# Reading a strand edge and a helix: a minibinder against TrbC

One phenylalanine gives this site its character: a large, greasy ring near the end of a target strand that the binder pairs with. The target is TrbC, the type-F conjugative transfer system pilin assembly protein from *Glaesserella parasuis*. No binding was ever measured; the poses and the effects of every swap came out of a structure prediction model.

Target sequence: MSSSVYAKEFKATEPLNLSENEMAYFVSFSIPEQQIVTLIKAAERRNIPIYLNGLVKNDMGATAKAILYLAQKYDIKGVLVDPVRFQHYGINAVPALVKKCGDKFDLVVGNVDIDYALELIRTEGDCK

Starting binder, 71 residues: MSYYVVIIEREDPEELLEELEEAERYLRENYDPEDYDLAIRFPGKGSLARLVVRFTDPEAREAFERYLRRR

Modelled complex:
Amino acid sequence: MSSSVYAKEFKATEPLNLSENEMAYFVSFSIPEQQIVTLIKAAERRNIPIYLNGLVKNDMGATAKAILYLAQKYDIKGVLVDPVRFQHYGINAVPALVKKCGDKFDLVVGNVDIDYALELIRTEGDCK
Amino acid sequence: MSYYVVIIEREDPEELLEELEEAERYLRENYDPEDYDLAIRFPGKGSLARLVVRFTDPEAREAFERYLRRR
Repeated sequence: MSSSVYAKEFKATEPLNLSENEMAYFVSFSIPEQQIVTLIKAAERRNIPIYLNGLVKNDMGATAKAILYLAQKYDIKGVLVDPVRFQHYGINAVPALVKKCGDKFDLVVGNVDIDYALELIRTEGDCK
Repeated sequence: MSYYVVIIEREDPEELLEELEEAERYLRENYDPEDYDLAIRFPGKGSLARLVVRFTDPEAREAFERYLRRR
């Protein structure tokens, strides 16, 4: 089994691996299982990274178990748990779509079609 | 402000879950919740599962690295 442990230093202006341009789709386990899976799959089809907050602060183990369950049951490709990214973008309600361009970002909150959210950003946002 | 991270990767997500549980136990015993952050990636098949432990204090990162080497 391959494994590695390594250390890095990151610049202070960003959460982990924050790129100059990114899209991010935010969900949480407050969303019912069937609905959360539908939302995750929609983001996967568009190659948009999916972020979950933790279930309980300092209980990342429970969150990881829940994700592993969903991944095995529904064949989900990849999900990240990054509470700091929620804080960075000020995510107070889910689902939410973020499109970042440089030091700016657009945020669309609510259970809306991702294509519709992207069109809103294109026509109304800063990160067209 | 700089962040100091330790990255743990495993091919098997169940092994990463074990790493996470052990790391959380250590971190709870040695630090307050505001002294560290955790992030996890469970990618699809063919990619490594990843646990990231982040500190603002480089001495805390060094202590965690020592813990990992000695356990």

That phenylalanine is the target's Phe10. In the starting pose, the binder's first strand ran along the target strand from Ser3 to Phe10, joined by backbone hydrogen bonds. Its second strand paired with the target's Val79 and Val81, and its first helix lay near a target helix containing Met60, Ala64, Lys65 and Leu68. Each mutant below was built on the running best, which at first was this starting design.

## The two paired strands and the first helix

The first mutant carried two swaps, tyrosine 4 to phenylalanine and leucine 20 to methionine. Computed binding went down, so the running best stood. In the binder's first strand, Tyr4 had rested against the target's Glu9; in its first helix, Leu20 had sat against Met60 and Gly61. The mutant's pose was too uncertain to read new contacts, so neither swap could be singled out.

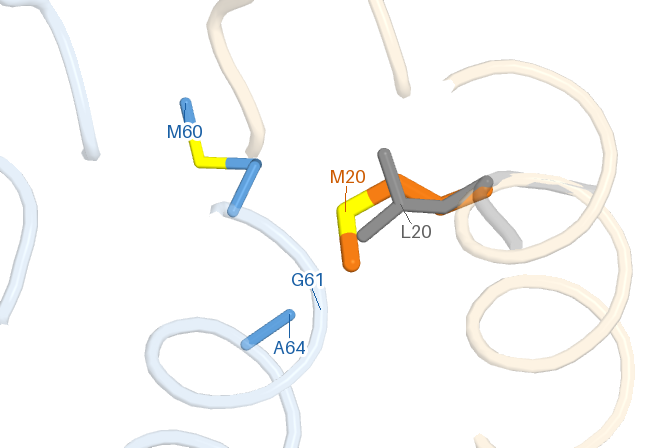
Leucine 20 to methionine, with the old side chain in gray, the new one in orange and the target's Met60, Gly61 and Ala64 in blue. Only one of the repeated predictions is pictured each time, with dashes for its possible hydrogen bonds; the discussion ignores those that don't recur across predictions.

Next came tyrosine 36 to methionine together with phenylalanine 42 to glycine. This pair sent computed binding down, and the running best was kept. Tyr36, in a loop, had only brushed the target's Asn58. Phe42, in the second strand, had covered Ala64 and Ile67 while its backbone bonded to Val79. No reliable pose showed what replaced these contacts, but glycine has no side chain to cover greasy neighbors, which may have contributed.

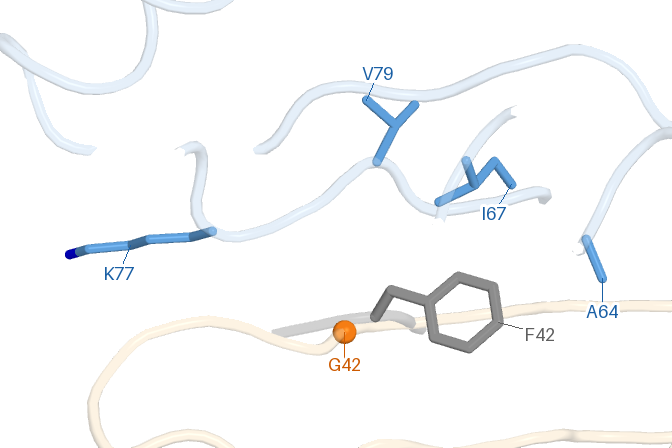
Phenylalanine 42 to glycine, near the target's Ala64, Ile67, Lys77 and Val79.

The third mutant combined serine 2 to asparagine, arginine 41 to glutamate and glutamate 65 to leucine. Computed binding went up, and this became the running best. Ser2 had made slight contact with the target's Phe10 and Ala12, whereas Asn2 sat against Thr13. Residue 41, in the second strand, stayed on Leu80 despite its reversed charge. In the second helix, Glu65 had grazed Ala7; Leu65 settled on Glu9. Elsewhere, the binder's Arg54 gained a salt bridge with Asp82, and Ile8 lost its contact with Val5. Asparagine's greater length may have helped it reach Thr13, but the gain belonged to all three swaps together.

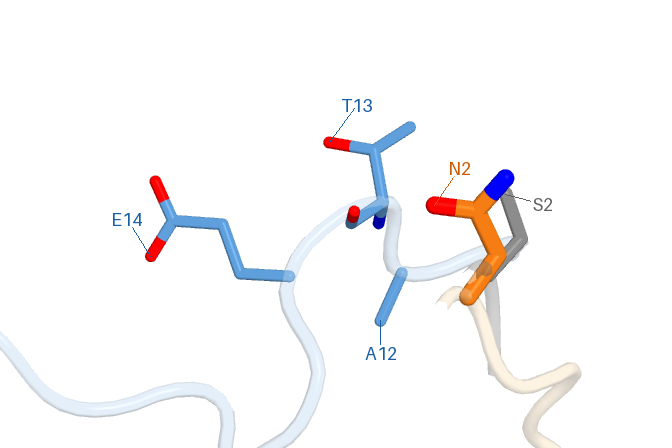
Serine 2 to asparagine, with the old binder laid onto the new pose, beside the target's Ala12, Thr13 and Glu14.

## The helix groove and the third strand

Two swaps came together here: proline 13 to phenylalanine, at the start of the first helix, and phenylalanine 42 to tyrosine. Computed binding went up by a large margin, giving a new running best. Pro13 had touched only the target's Leu68; Phe13 covered Ile67 as well. Phe42 had sat on Ala64, Ile67 and Leu68, while Tyr42 lay against Ile67, Ala71 and Ile76, its backbone now bonded to Gly78 as well as Val79. A plausible reason is the added aromatic surface at position 13, though the swaps were never separated.

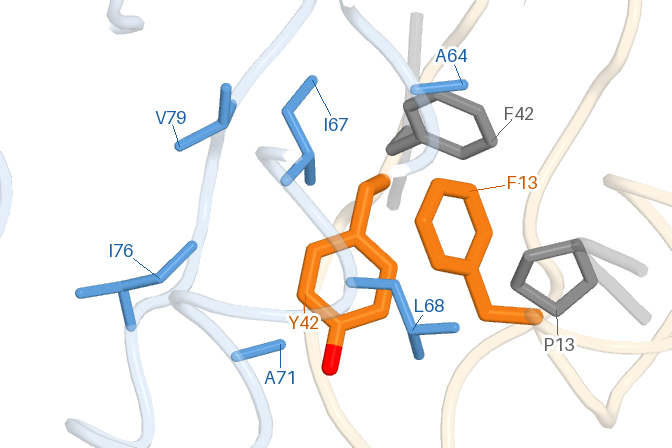
Proline 13 to phenylalanine and phenylalanine 42 to tyrosine, around the target's Ala64, Ile67, Leu68, Ala71, Ile76 and Val79.

Then arginine 54, in the third strand, was swapped to tyrosine. Up went computed binding again, and the mutant became the running best. Arg54 had rested on the target's Val84 alone. Tyr54 kept that contact, added Phe10 and Pro15, and its side chain hydrogen-bonded to the backbone of Leu16. An aromatic ring with a polar hydroxyl probably suited this mix of greasy side chains and open backbone better than a charged chain did.

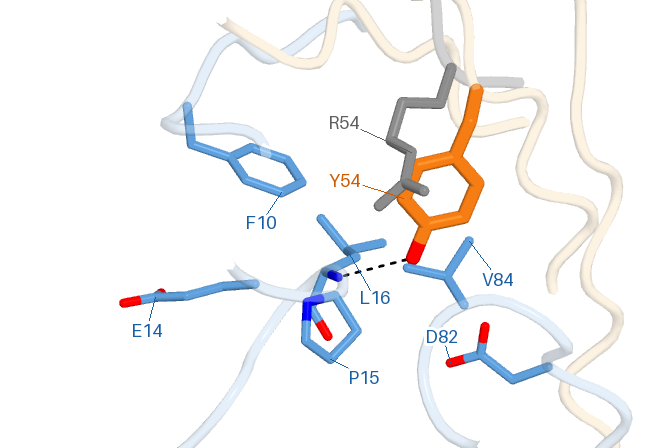
Arginine 54 to tyrosine, near the target's Phe10, Glu14, Pro15, Leu16, Asp82 and Val84.

Another pair followed: isoleucine 8 to valine and phenylalanine 13 to tryptophan. Computed binding went down, leaving the running best in place. Val8 kept the contact with the target's Val5. Trp13 kept Ala64, Ile67 and Leu68, and its side chain even gained a hydrogen bond to the backbone of Ala64. The contacts therefore do not explain the loss.

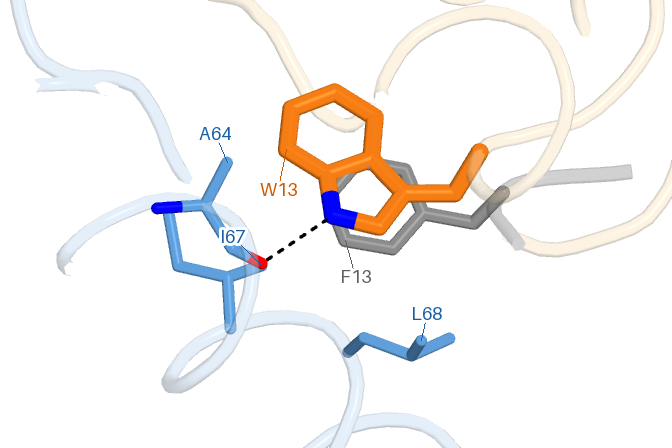
Phenylalanine 13 to tryptophan, against the target's Ala64, Ile67 and Leu68.

The next mutant joined asparagine 2 to lysine, phenylalanine 13 to tyrosine and leucine 68 to alanine. Computed binding fell sharply, and the running best remained. Asn2 had by now hydrogen-bonded to the target's Glu9 and touched Phe10; Lys2 made a salt bridge with Glu9 and still touched Phe10. Tyr13 kept its three greasy neighbors and gained a hydrogen bond to the backbone of Ala64. Residue 68, in the second helix, only skimmed Val5 before and after. Some contacts were lost elsewhere, including Arg10's hydrogen bond to the backbone of Ser4, but nothing here accounts clearly for so large a drop.

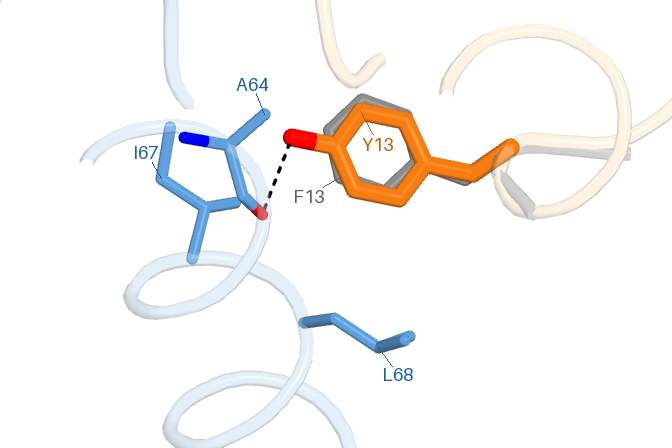
Phenylalanine 13 to tyrosine, against the target's Ala64, Ile67 and Leu68.

## The second strand and the polar contacts around it

Isoleucine 40 to threonine was tested alone. It took computed binding down, so the running best did not change. In the middle of the second strand, Ile40 had covered the target's Met60 and Ala64. Thr40 kept Met60, gave up Ala64 and touched Val81; its backbone bond to Val81 survived. Threonine's hydroxyl was probably a poor match for such greasy surroundings.

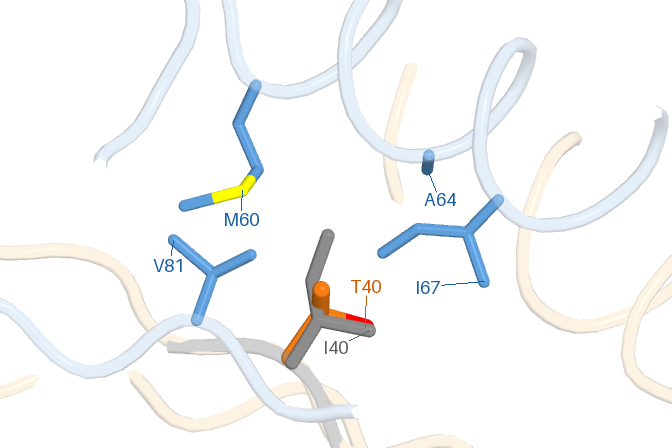
Isoleucine 40 to threonine, near the target's Met60, Ala64, Ile67 and Val81.

Arginine 10 to histidine and glutamate 24 to valine arrived as a pair. Computed binding dropped a long way; the running best held. At the end of the first strand, Arg10 had touched the target's Ser3 and hydrogen-bonded to the backbone of Ser4. His10 lost that bond, though it touched Met1 and Ser3. In the first helix, Glu24 had hydrogen-bonded to the backbones of Met60 and Gly61, despite lying near the like-charged Asp59. Val24 had no steady contact at all. Valine cannot make side-chain hydrogen bonds, a likely part of the cost, but the shares of the two swaps are unknown.

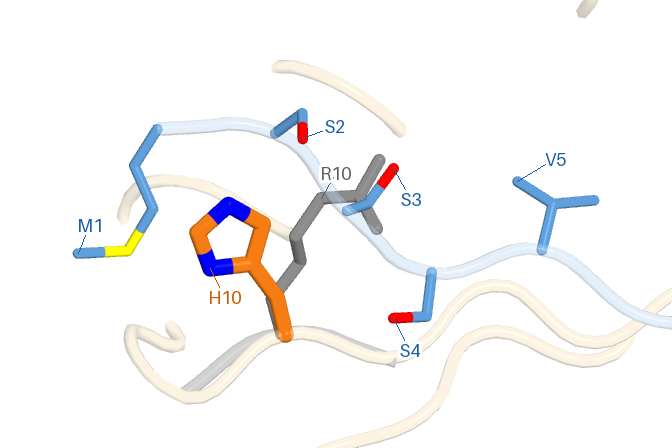
Arginine 10 to histidine, near the target's Met1, Ser2, Ser3, Ser4 and Val5.

Leucine 38 to glutamine, a lone swap in the second strand, came next. Computed binding went down, and the running best was retained. Both side chains rested on the target's Met60, so the contact itself persisted. Glutamine's polar end was perhaps less at home against greasy methionine than leucine was.

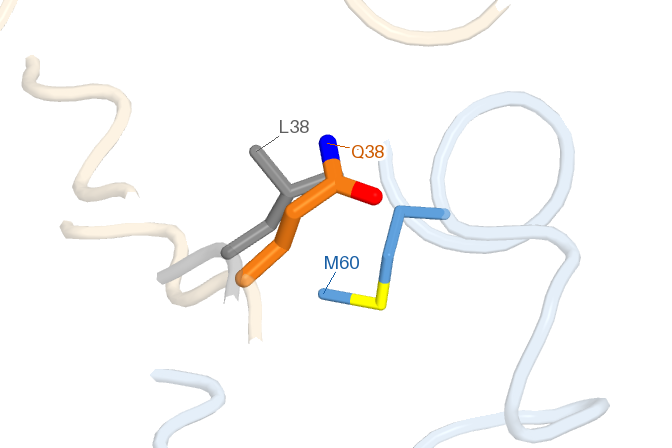
Leucine 38 to glutamine, beside the target's Met60.

In the first helix, glutamate 21 was swapped to lysine. Computed binding barely moved, and the running best stayed. Glu21 had formed a salt bridge with the target's Lys65; Lys21 instead placed a like charge nearby. Since reversing the charge cost nothing noticeable, that salt bridge probably carried little weight in the prediction.

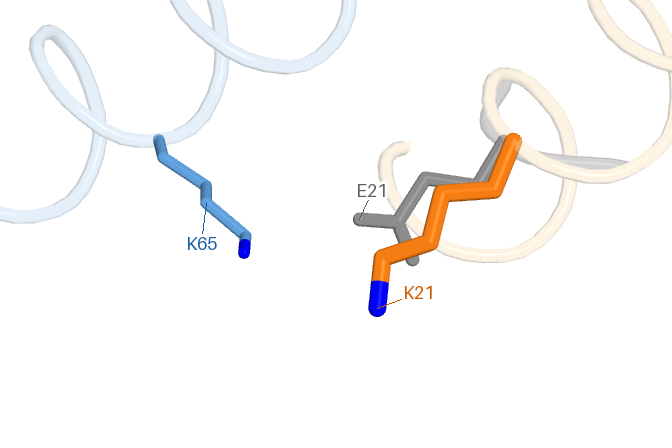
Glutamate 21 to lysine, beside the target's Lys65.

## The strand ends, the loop and the Phe10 corner

Three swaps made up the next mutant: methionine 1 to serine, isoleucine 7 to valine and isoleucine 40 to arginine. Computed binding went down steeply, and the running best was unchanged. Met1 had touched the target's Ala12 and bonded to its backbone. Ile7 had paired with Tyr6 and covered Tyr6, Lys8 and Leu16, while Ile40 had its place on Met60 and Ala64. The new pose was too unsure to show what became of them. Arginine's charge was likely unwelcome at that greasy spot, but the blame cannot be divided.

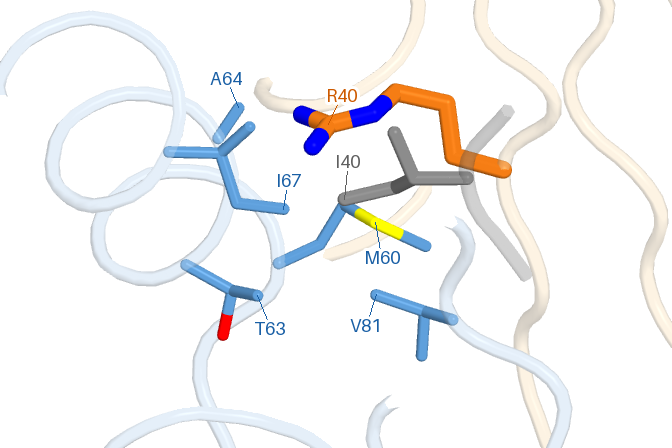
Isoleucine 40 to arginine, near the target's Met60, Thr63, Ala64, Ile67 and Val81.

Glutamate 9 to asparagine was then paired with leucine 17 to glutamate. This mutant also saw computed binding fall far, and the running best stood. Glu9, in the first strand, had paired with the target's Ser4 through its backbone and hydrogen-bonded to Ser4 and Tyr6 through its side chain. Asn9 kept only packing against Tyr6. In the first helix, Leu17 had covered Ala64 and Lys65; Glu17 kept Lys65 alone. The lost hydrogen bonds may explain part of the fall, but the swaps were not tested apart.

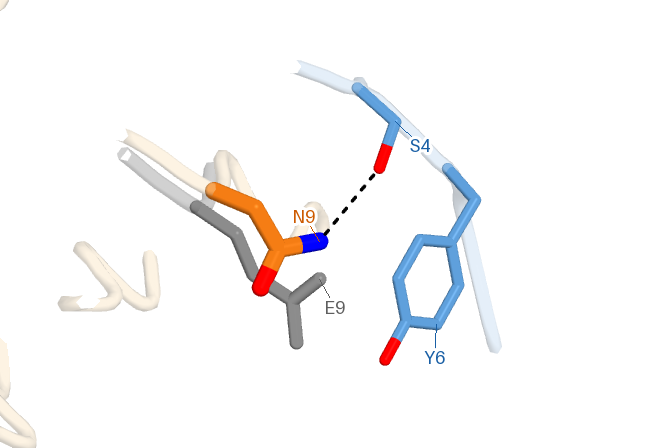
Glutamate 9 to asparagine, near the target's Ser4 and Tyr6.

Glutamate 11 to lysine followed, in the loop after the first strand. Computed binding held steady, with no change to the running best. Glu11 had touched the target's Met1 and Ser2; Lys11 touched Ser2 only. Charge at this position seemed to matter little.

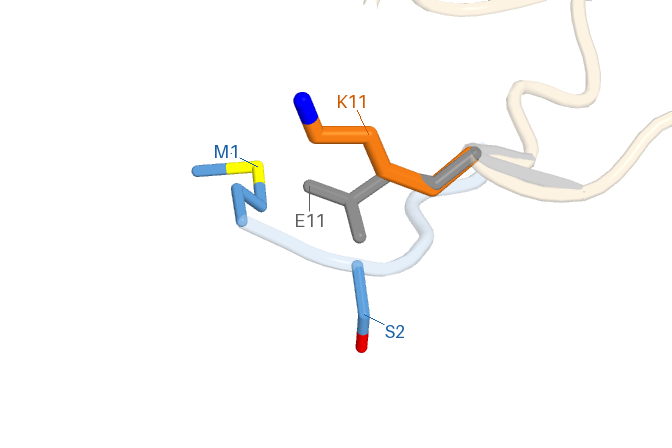
Glutamate 11 to lysine, near the target's Met1 and Ser2.

The third strand was revisited with tyrosine 54 to isoleucine. Computed binding plunged, and the running best was kept. Tyr54 had touched Phe10, Pro15 and Val84 and hydrogen-bonded to the backbone of Leu16; Ile54 held no steady contact with the target. Isoleucine has neither the ring nor the hydroxyl, the likeliest reason for the drop.

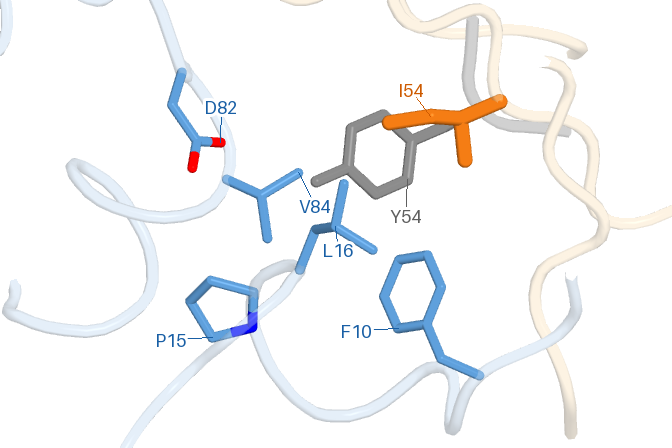
Tyrosine 54 to isoleucine, near the target's Phe10, Pro15, Leu16, Asp82 and Val84.

Isoleucine 40 to valine was also tried alone. Computed binding stayed level, and the running best was not replaced. Val40 kept the target's Met60 and the backbone bond to Val81 but lost Ala64. Threonine had lost Ala64 too, so polarity, rather than that missing contact, is the better guess for threonine's poorer result.

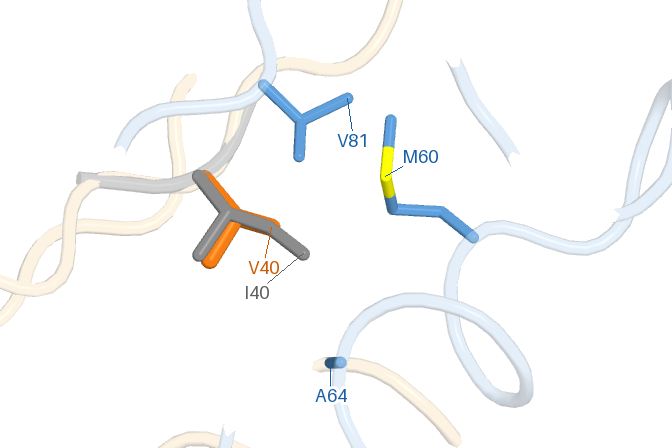
Isoleucine 40 to valine, near the target's Met60, Ala64 and Val81.

The overall best was therefore the mutant that introduced Tyr54, built on the two earlier gains. It carried Asn2, Phe13, Glu41, Tyr42, Tyr54 and Leu65, and its computed binding was far above the start.

Final binder: MNYYVVIIEREDFEELLEELEEAERYLRENYDPEDYDLAIEYPGKGSLARLVVYFTDPEAREAFLRYLRRR

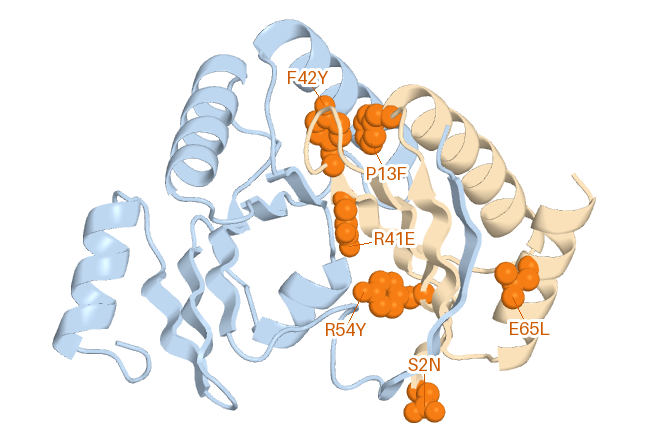
The whole final complex, with the target in pale blue, the binder in pale orange and the side chains that differ from the start as orange spheres.

## What this target wants from a binder

The clearest lesson sits at position 54. The predictions favored tyrosine there, where it met Phe10, Pro15, Val84 and the backbone of Leu16; arginine did less well, and isoleucine much worse. Both comparisons were single swaps.

Along the target helix, the predictions favored aromatic side chains at 13 and 42. Phenylalanine 13 and tyrosine 42 rose together, so their credit is shared. Tryptophan and tyrosine at 13 appeared only in mutants that lost ground alongside other swaps, which leaves their own effects open.

In the second strand, the predictions favored greasy side chains facing Met60: leucine over glutamine at 38, and isoleucine or valine over threonine at 40. Arginine at 40 looked unpromising too, though it was tested only in company.

Polar contacts deserved sorting rather than blanket protection. Keeping Glu9, Arg10 and Glu24, which hydrogen-bonded to the target, was the cautious choice, since the mutants that replaced them fell far, always with more than one swap. By contrast, the charges at 21 and 11 could be reversed with little predicted effect. What the predictions advised against most plainly was losing the aromatic ring at 54 or putting polar side chains at 38 and 40.